Changing a Nanobody One Step at a Time Against an SsgA Family Regulator

The target is an SsgA family regulator of sporulation and cell division from the actinomycete Nonomuraea; the sequence used may be only one domain of it. The binder is a nanobody, a single antibody domain of 113 residues. Every structure and every binding effect described here is computed, not measured, and any of them could be wrong.

Target sequence: MTTSTIKVTLTVAFADLPNQSMRVTAIFEPSDPYAVQFRFPTSPTWTFARNLLAEGLKSLAGGPVGEGDITIGPTEADDYVEIVLHPRSSKPTRLYARRDELGPFVAQAYKRVPDEREDDYIDWDGAWSALRRQTLDAGGGA

Starting binder sequence: DVQLVESGGGLVQPGGSLRLSCAASESGTMPSFMAWYRQGPGEQRELVAVISFGGKAKYADSVKGRFTISRDNAKNMVYLLMSNLRPEDTAVYYCNRRYLDPWGQGTQVTVSS

Structure prediction before any mutation:
Amino acid sequence: MTTSTIKVTLTVAFADLPNQSMRVTAIFEPSDPYAVQFRFPTSPTWTFARNLLAEGLKSLAGGPVGEGDITIGPTEADDYVEIVLHPRSSKPTRLYARRDELGPFVAQAYKRVPDEREDDYIDWDGAWSALRRQTLDAGGGA
Amino acid sequence: DVQLVESGGGLVQPGGSLRLSCAASESGTMPSFMAWYRQGPGEQRELVAVISFGGKAKYADSVKGRFTISRDNAKNMVYLLMSNLRPEDTAVYYCNRRYLDPWGQGTQVTVSS
């Protein structure tokens, strides 16, 4: 079966300090087929929609795409995409990721779980638990 | 920015029905789970129903058989059809999706004679 986890290493640079780069682990779990994870060296894992990466890689002339805490869009350099974390905060984090690393990761994820077939792979107990945990975050008020 | 706006709440008698709606304020649909939650007076918010982008659903035991979640991806809408309502269903109902942090204002459902 082709249900195994995909993990790759991305070289990610800060947009405002391009000589400062880090290795980020990109993870796709077929049992959580709508999501991807970025594991940074010293911070919590970021989880977001895998379709965001696919649309961000396509958006050369259309500008950044994204919702909530992350956007992905083009840079002036064809080799990179810009990832912006906390884009509406007072101090957003702007990162460059290489297209020749991120592109193959996204392609592998969609080969493992094809678009429009995600529901065949869902771990429903895991999805329920993740959505229930959202009640425990800052949104606990009414 | 995406805002999810809940509507369709109201006052209804026990045994009655209501249909809640959840609309996105921005264009575009990202494939994701959508969910309904509720928060009763003095209670914590609880997960009620979940629907995948492809339309498969799961429910909390307390509402199974009485509530139906559905979605219209073309209109960017999610619905909760509530039937055979009971006083313990009284709550503010919220929709949300995975990876979206802000909660909306919710829509009040009151089940009382």

Residues are numbered sequentially along each chain, not by an antibody scheme. The target's site combines a helical face (Asp119, Trp124, Ala127, Trp128, Leu131, Gln134), a strand (Trp46 to Ala49) and nearby loops that include Asp32, Tyr34, Asp69 and His86. It is therefore greasy and aromatic in places, with acidic residues around it. The starting binder meets it with all three of its variable loops (CDR1 to CDR3) and part of its framework.

Each step applies one or two mutations to the reference, the best design so far. A variant replaces the reference only if it is predicted to bind better.

Step 1. The mutations are Ser52→Asn + Tyr99→Gln. In the starting binder, Ser52 (CDR2) hydrogen-bonds to the target's Asp119 and packs against its Trp124, while Tyr99 (CDR3) packs on target Thr47 and Phe48. With both changes, the binder may well bind the target more avidly, by prediction, and it becomes the new reference. Asn52 keeps only Trp124, and Gln99 makes just slight contact with target Gln134. The whole pose shifts, though, and binder Thr29 now packs on target Trp46 and hydrogen-bonds to the backbone of Thr47. The gain probably owes more to this resettling than to the new side chains' own contacts, and the two mutations cannot be separated.

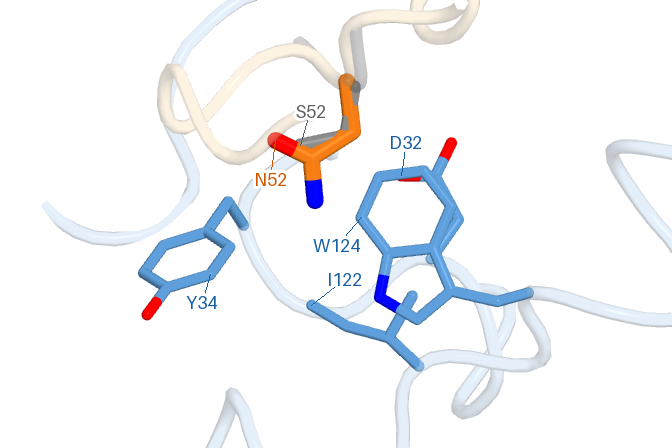
Close-up of Ser52→Asn, with the old binder laid onto the new pose: old side chain gray, new one orange, and target residues Asp32, Tyr34, Ile122 and Trp124 blue. Throughout, dashed lines are the polar contacts of just the one model drawn; some don't hold up in repeat predictions, and the text doesn't count them.

Step 2. The mutations are Ala35→Met + Phe53→Asn. The binder's Ala35 (CDR1) packs on target Leu131; Phe53 (CDR2) packs on the target's Ala35, Thr47, Phe48 and Ala49. Predicted verdict for this variant: a severely impaired binder, so the reference stays. Met35 still reaches Leu131, but Asn53 packs only on Tyr34, and Thr29 loses its hydrogen bond to the Thr47 backbone. A likely reason is that small, polar Asn cannot replace an aromatic ring on a greasy surface, though Met35 may share the blame.

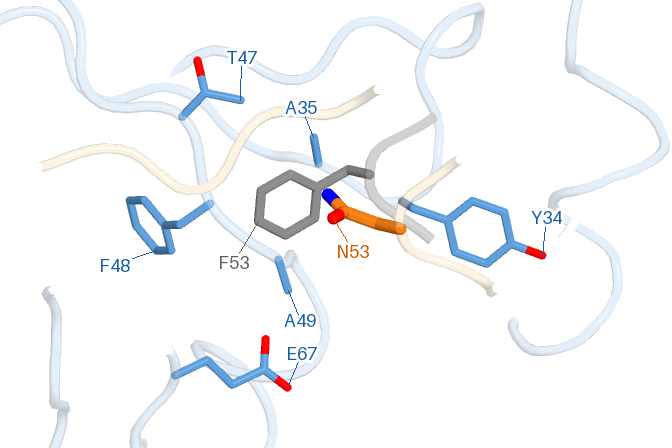
Close-up of Phe53→Asn with target residues Tyr34, Ala35, Thr47, Phe48, Ala49 and Glu67.

Step 3. The mutation is Ser27→Asp, in CDR1, where Ser27 only grazes the target's His86. What it produces, where the target is concerned, is predicted to be essentially unaltered binding, and the reference is kept. Asp27 has no lasting contact with the target. The old side chain contributed little, so there was probably little to lose.

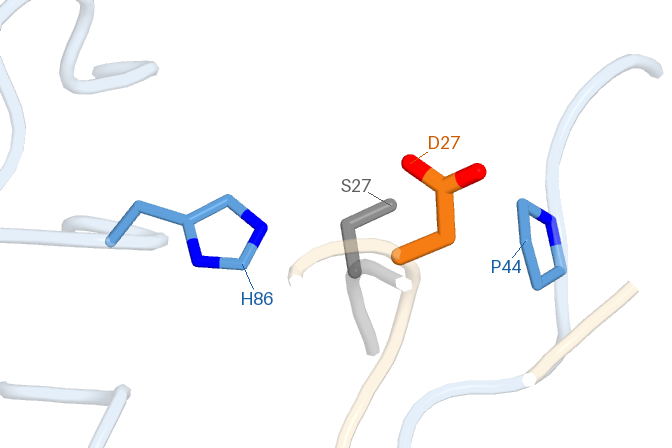
Close-up of Ser27→Asp with target residues Pro44 and His86.

Step 4. The mutation is Ser32→Lys. Ser32 (CDR1) hydrogen-bonds to the target's Asp32. Carrying Lys here, the binder is predicted to underperform the reference, which remains in place. Lys32 forms a salt bridge with target Glu29 and packs on Asp32, Ala35 and Gln37. Meanwhile, Thr29 gives up Trp46 and its bond to the Thr47 backbone, moving to Pro44. The longer side chain may disturb its neighbors by more than the new charge pairing repays.

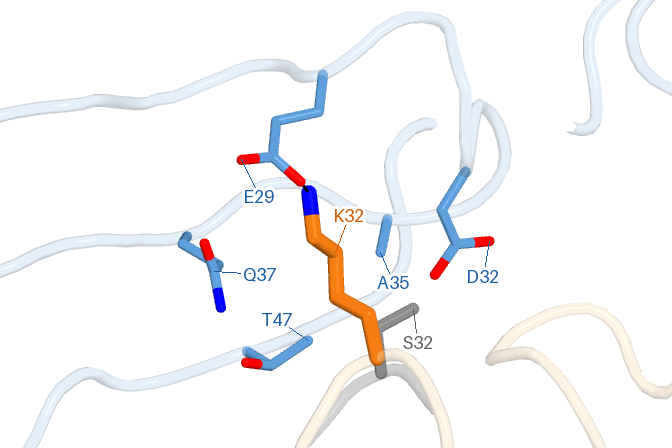
Close-up of Ser32→Lys with target residues Glu29, Asp32, Ala35, Gln37 and Thr47.

Step 5. The mutations are Ser27→Ile + Ser32→Arg. Ser27 again only grazes His86, and Ser32 holds its hydrogen bond to target Asp32. Together they appear, in the model, detrimental to binding, and the reference is unchanged. Ile27 lies lightly against Asp69 and His86. Arg32 makes salt bridges with Glu29 and Asp32 and packs on Ala35 and Gln37, while binder Phe33 loses target Trp124. As with Lys32, added opposite charge seems not to make up for disturbance nearby, though Ile27 could contribute.

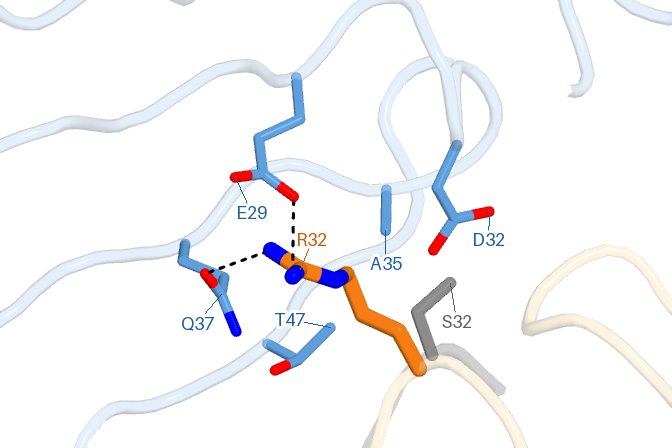
Close-up of Ser32→Arg with target residues Glu29, Asp32, Ala35, Gln37 and Thr47.

Step 6. The mutation is Gly28→Ile. Gly28 (CDR1) lightly touches target Trp46, Asp69 and His86. With Ile28, the binder may well bind the target less avidly, the prediction says, so the reference stands. Residue 28 gains a backbone hydrogen bond to Asp69, and Phe33 gains Ile122, but Phe53 loses target Ala35 and Phe48. A greasy side chain is perhaps a poor match for a spot beside polar Asp69 and His86.

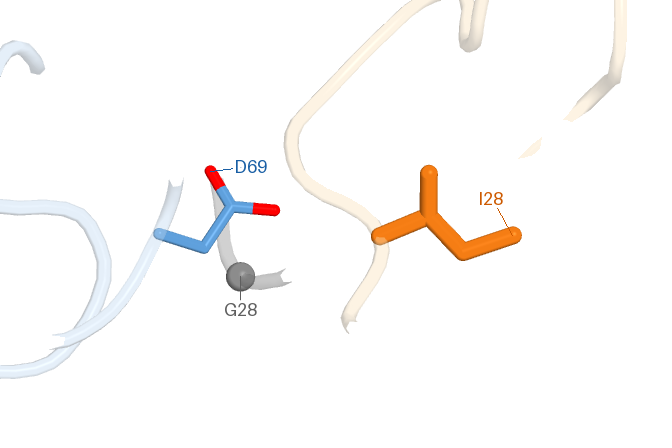
Close-up of Gly28→Ile, with the old binder laid onto the new pose and target residue Asp69 drawn.

Step 7. The mutation is Tyr59→Phe, which removes one hydroxyl from a CDR2 residue that brushes target Trp128. Predicted verdict for this variant: an equivalent binder, and the reference carries on. Phe59 touches Trp128 just as lightly. Thr29 loses its bond to the Thr47 backbone, without a visible cost in the prediction. The hydroxyl probably does little for binding, since the ring's slight contact survives without it.

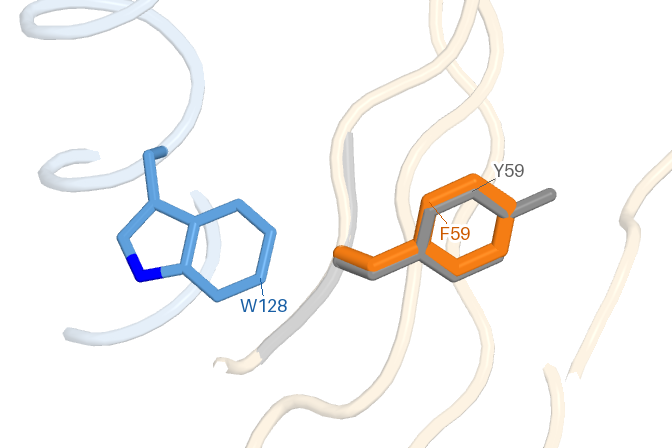
Close-up of Tyr59→Phe with target residue Trp128.

Step 8. The mutation is Gly28→His, at the position that lightly touches Trp46, Asp69 and His86. What it produces, where the target is concerned, is modelled as practically unaltered binding; the reference does not change. His28 lightly touches Pro44, Asp69 and His86. Unlike Ile, His is polar, which may be why it is better tolerated in these surroundings.

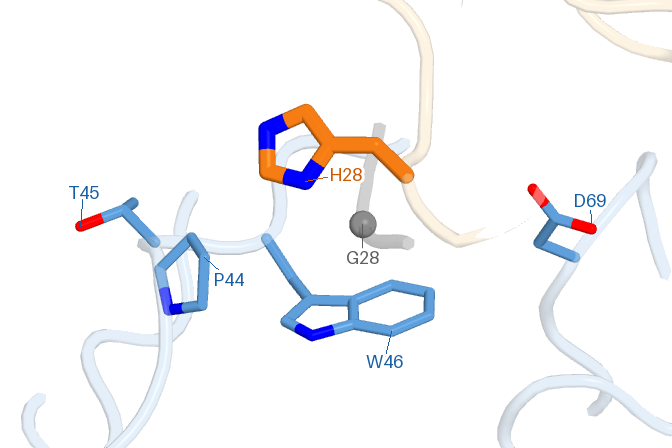
Close-up of Gly28→His with target residues Pro44, Thr45, Trp46 and Asp69.

Step 9. The mutations are Ser32→Arg + Leu100→Glu. Ser32 hydrogen-bonds to target Asp32, and Leu100 (CDR3) packs on target Gln134. Carrying both, the binder is predicted to roughly match the reference, which is retained. Arg32 packs on Glu29, Asp32, Ala35 and Gln37, whereas Glu100 finds no steady partner. Thr29 again trades Trp46 and the Thr47 backbone for Pro44. The contacts do not explain why Arg32 holds level here but falls behind when paired with Ile27.

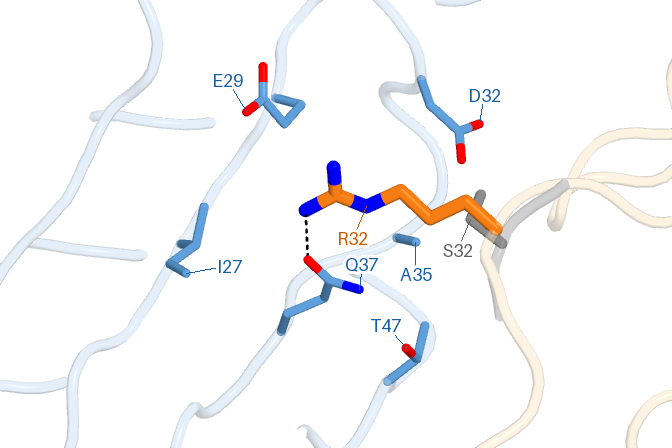
Close-up of Ser32→Arg with target residues Ile27, Glu29, Asp32, Ala35, Gln37 and Thr47.

Step 10. The mutation is Lys56→Pro, in CDR2. Lys56 has a salt bridge with the target's Asp119 and packs on Asp119, Ile122 and Trp124. The change appears beneficial to binding, according to the prediction, and this variant becomes the reference. Pro56 packs on Tyr34 and Ile122. Phe33 also gains Ile122, and Asn52 gains both Ile122 and a hydrogen bond to Asp32, while Lys58 loses a salt bridge with Asp125. Compact, nonpolar Pro probably suits Tyr34 and Ile122 well enough to outweigh the lost charge pairs.

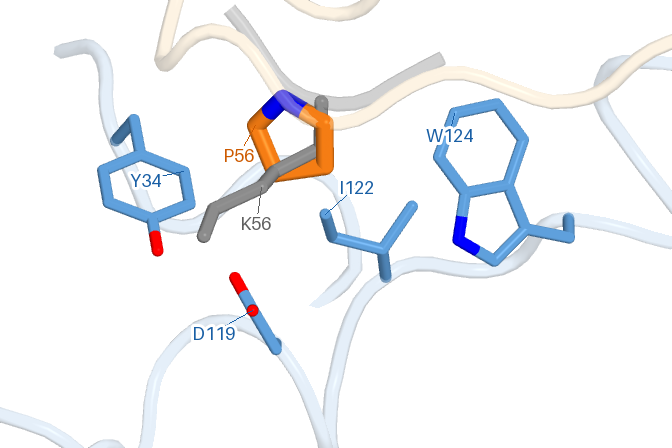
Close-up of Lys56→Pro with target residues Tyr34, Asp119, Ile122 and Trp124.

Step 11. The mutations are Phe33→Met + Gly54→Met. Phe33 (CDR1) packs on target Asp32, Ile122, Trp124 and Ala127; Gly54 (CDR2) barely meets Tyr34. With both, the binder may well bind the target far less avidly, by prediction, and the reference holds. Met33 keeps only Trp124, Met54 packs on Tyr34, and Asn52 loses Trp124. Losing the aromatic ring at 33 is a plausible cause, but Met54 cannot be cleared.

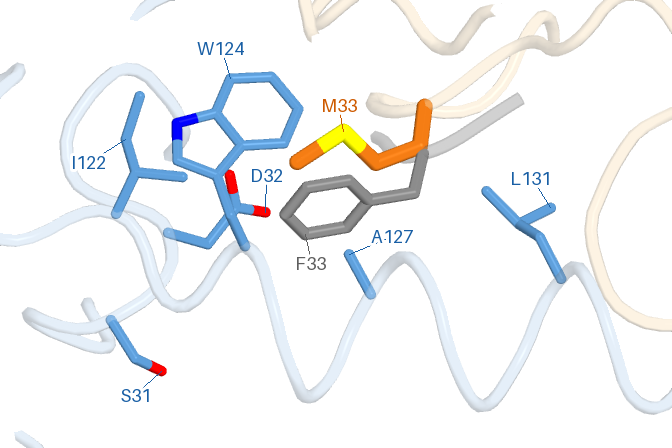
Close-up of Phe33→Met with target residues Ser31, Asp32, Ile122, Trp124, Ala127 and Leu131.

Step 12. The mutation is Ala57→Ser, in CDR2, where Ala57 lightly touches target Trp124. Predicted verdict for this variant: an equivalent binder, leaving the reference as it was. Ser57 makes the same light contact, though Tyr37 loses a hydrogen bond to target Gln134. One small side chain replaces another, so little change is unsurprising.

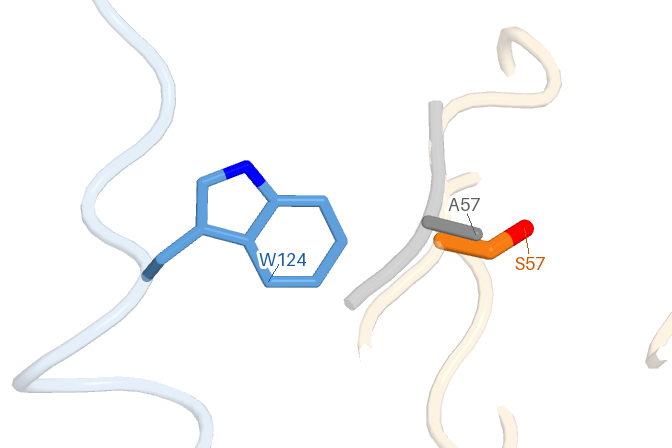
Close-up of Ala57→Ser with target residue Trp124.

Step 13. The mutations are Asn52→His + Asp101→Ala. Asn52 hydrogen-bonds to target Asp32 and packs on Ile122 and Trp124; Asp101 (CDR3) has no steady contact with the target. What they produce, where the target is concerned, is predicted to be much weaker binding, and the reference survives. His52 keeps every one of Asn52's contacts and adds Tyr34, Ala101 touches nothing steadily, and Trp103 moves from Gln134 to Ala138. These contacts do not explain so large a drop.

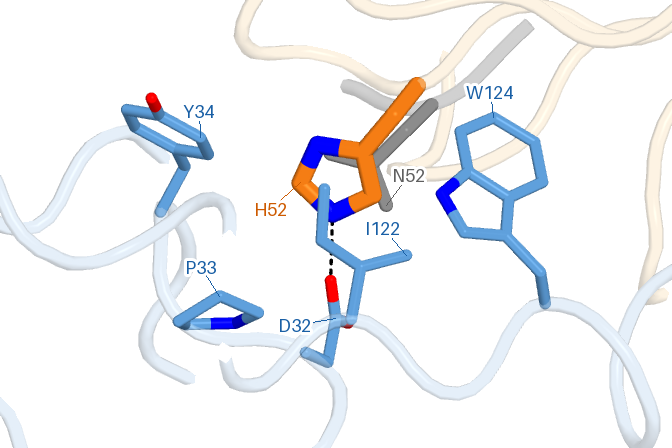
Close-up of Asn52→His with target residues Asp32, Pro33, Tyr34, Ile122 and Trp124.

Step 14. The mutations are Gly54→Tyr + Tyr59→Phe. Gly54 barely meets target Tyr34, and Tyr59 brushes Trp128. Carrying both, the binder is predicted to underperform the reference, which stays. Tyr54 packs on Tyr34, Ala49 and Asn51 and hydrogen-bonds to Asn51; Phe59 still brushes Trp128, and Asn52 loses Ile122. Since Phe59 alone was level on an earlier reference, bulky Tyr54 is the likelier source of trouble, despite its added contacts.

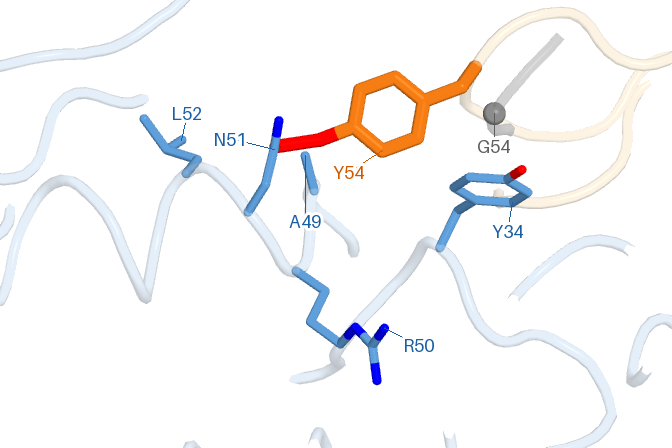
Close-up of Gly54→Tyr with target residues Tyr34, Ala49, Arg50, Asn51 and Leu52.

Step 15. The mutations are Val50→Ala + Gly54→Asp. Val50 (CDR2) packs on target Trp124, Trp128 and Leu131, and Gly54 barely meets Tyr34. Together they appear strongly detrimental to binding in the model, so the reference is not replaced. Ala50 loses Leu131, binder Ala60 loses Trp128, and Asp54 packs on Tyr34 but sits near the like charge of Glu67. Lost greasy contact and charge repulsion may both weigh here, in unknown shares.

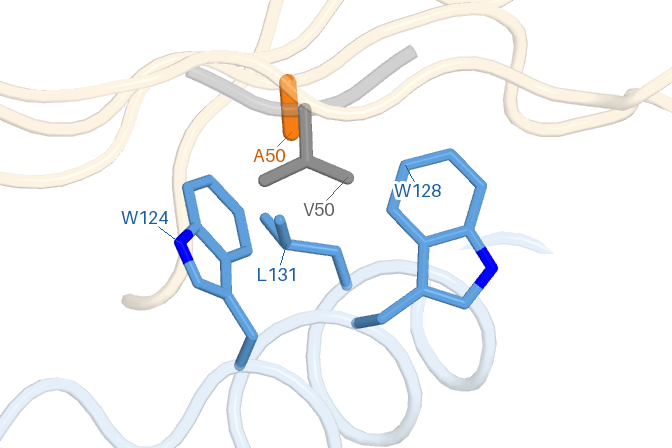
Close-up of Val50→Ala with target residues Trp124, Trp128 and Leu131.

Step 16. The mutations are Arg98→Gln + Pro102→Ala, both in CDR3. Arg98 lies lightly against the target's Gly126, Ala127, Ala130, Leu131 and Gln134; Pro102 has no steady contact. With both, the binder may well bind the target just as before, by prediction, and the reference persists. Gln98 still lightly touches Ala130, Leu131 and Gln134. Arg98 had no charged partner in the reference, so losing its charge probably costs little.

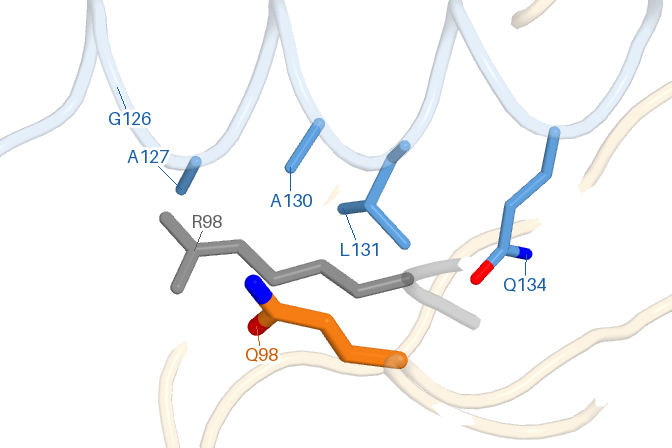
Close-up of Arg98→Gln with target residues Gly126, Ala127, Ala130, Leu131 and Gln134.

Step 17. The mutations are Lys58→Arg + Arg97→Ser. Lys58 (CDR2) packs on target Trp124 and Trp128, and Arg97 (CDR3) gives a backbone hydrogen bond to Gln134. Predicted verdict for this variant: an improved binder, and the new reference. Arg58 packs on the same two tryptophans, and Ser97 keeps the backbone bond, which does not rely on its side chain. Glu26 adds a backbone hydrogen bond to His86. Contacts this similar explain little of the gain, and the credit cannot be divided.

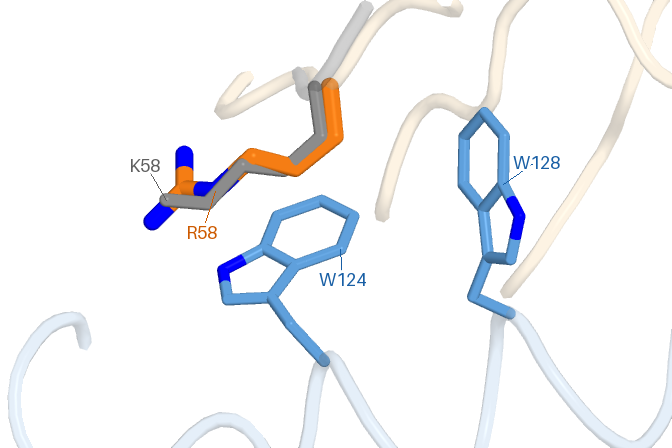
Close-up of Lys58→Arg with target residues Trp124 and Trp128.

Step 18. The mutations are Phe53→Ala + Asn96→Asp. Phe53 packs on target Tyr34, Ala35, Thr47, Phe48 and Ala49, while Asn96 (CDR3) lightly touches Gln134. What they produce, where the target is concerned, is predicted to be far weaker binding, and the reference remains. Ala53 has no steady contact; Asp96 gains a hydrogen bond to Gln134. Thr29 loses the Thr47 backbone, and Phe33 loses Asp32. Removing the large ring at 53 is the probable main cause, though Asp96 came with it.

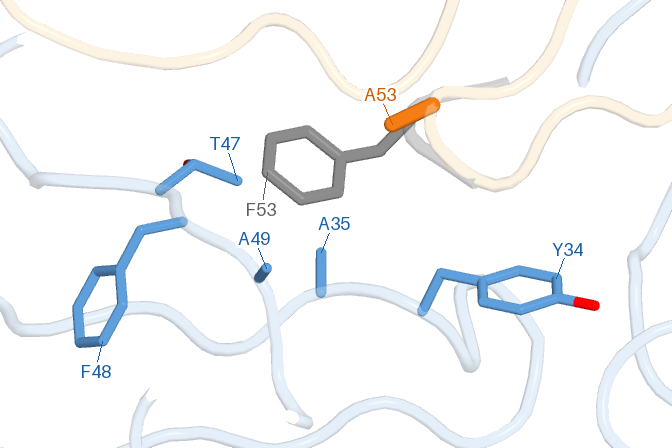
Close-up of Phe53→Ala with target residues Tyr34, Ala35, Thr47, Phe48 and Ala49.

The best design overall is the variant from step 17, predicted to bind far better than the starting binder. It carries Ser52→Asn, Lys56→Pro, Lys58→Arg, Arg97→Ser and Tyr99→Gln.

Best binder sequence: DVQLVESGGGLVQPGGSLRLSCAASESGTMPSFMAWYRQGPGEQRELVAVINFGGPARYADSVKGRFTISRDNAKNMVYLLMSNLRPEDTAVYYCNSRQLDPWGQGTQVTVSS

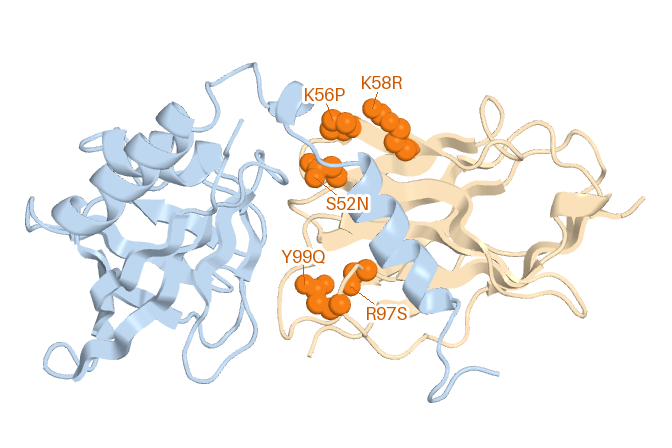
The whole complex, target pale blue and binder pale orange, with the side chains that differ from the starting binder shown as orange spheres.

What this target wants from a binder

The predictions favor aromatic side chains at binder positions 33 and 53. Phe33 covers the target's Ile122, Trp124 and Ala127, and Phe53 fills the area around Tyr34, Thr47 and Phe48. Every replacement tried at either position came with a large predicted loss, though always beside a second mutation. Val50 supports them against Trp124, Trp128 and Leu131, and trimming it is a risk.

Around this core, a compact nonpolar residue suits position 56, the clearest single gain. Asn at 52 and Arg at 58 belong to the best design, but each arrived with a partner, so their own worth is uncertain. At 97 the backbone makes the contact, and a small side chain seems sufficient.

Some changes are best avoided. Larger side chains at 54, whether Met, Tyr or Asp, always accompanied a predicted loss, so Gly looks safest. At 32, small Ser is preferable to Lys, and Arg gave mixed results, even with acidic target residues close by. At 28, Ile looks unfavorable while His is tolerated. Positions 27, 57 and 59 touch the target only lightly, and the single changes tried there made little predicted difference. The broader lesson is that a new contact, even a salt bridge, helps only if the contacts around it survive.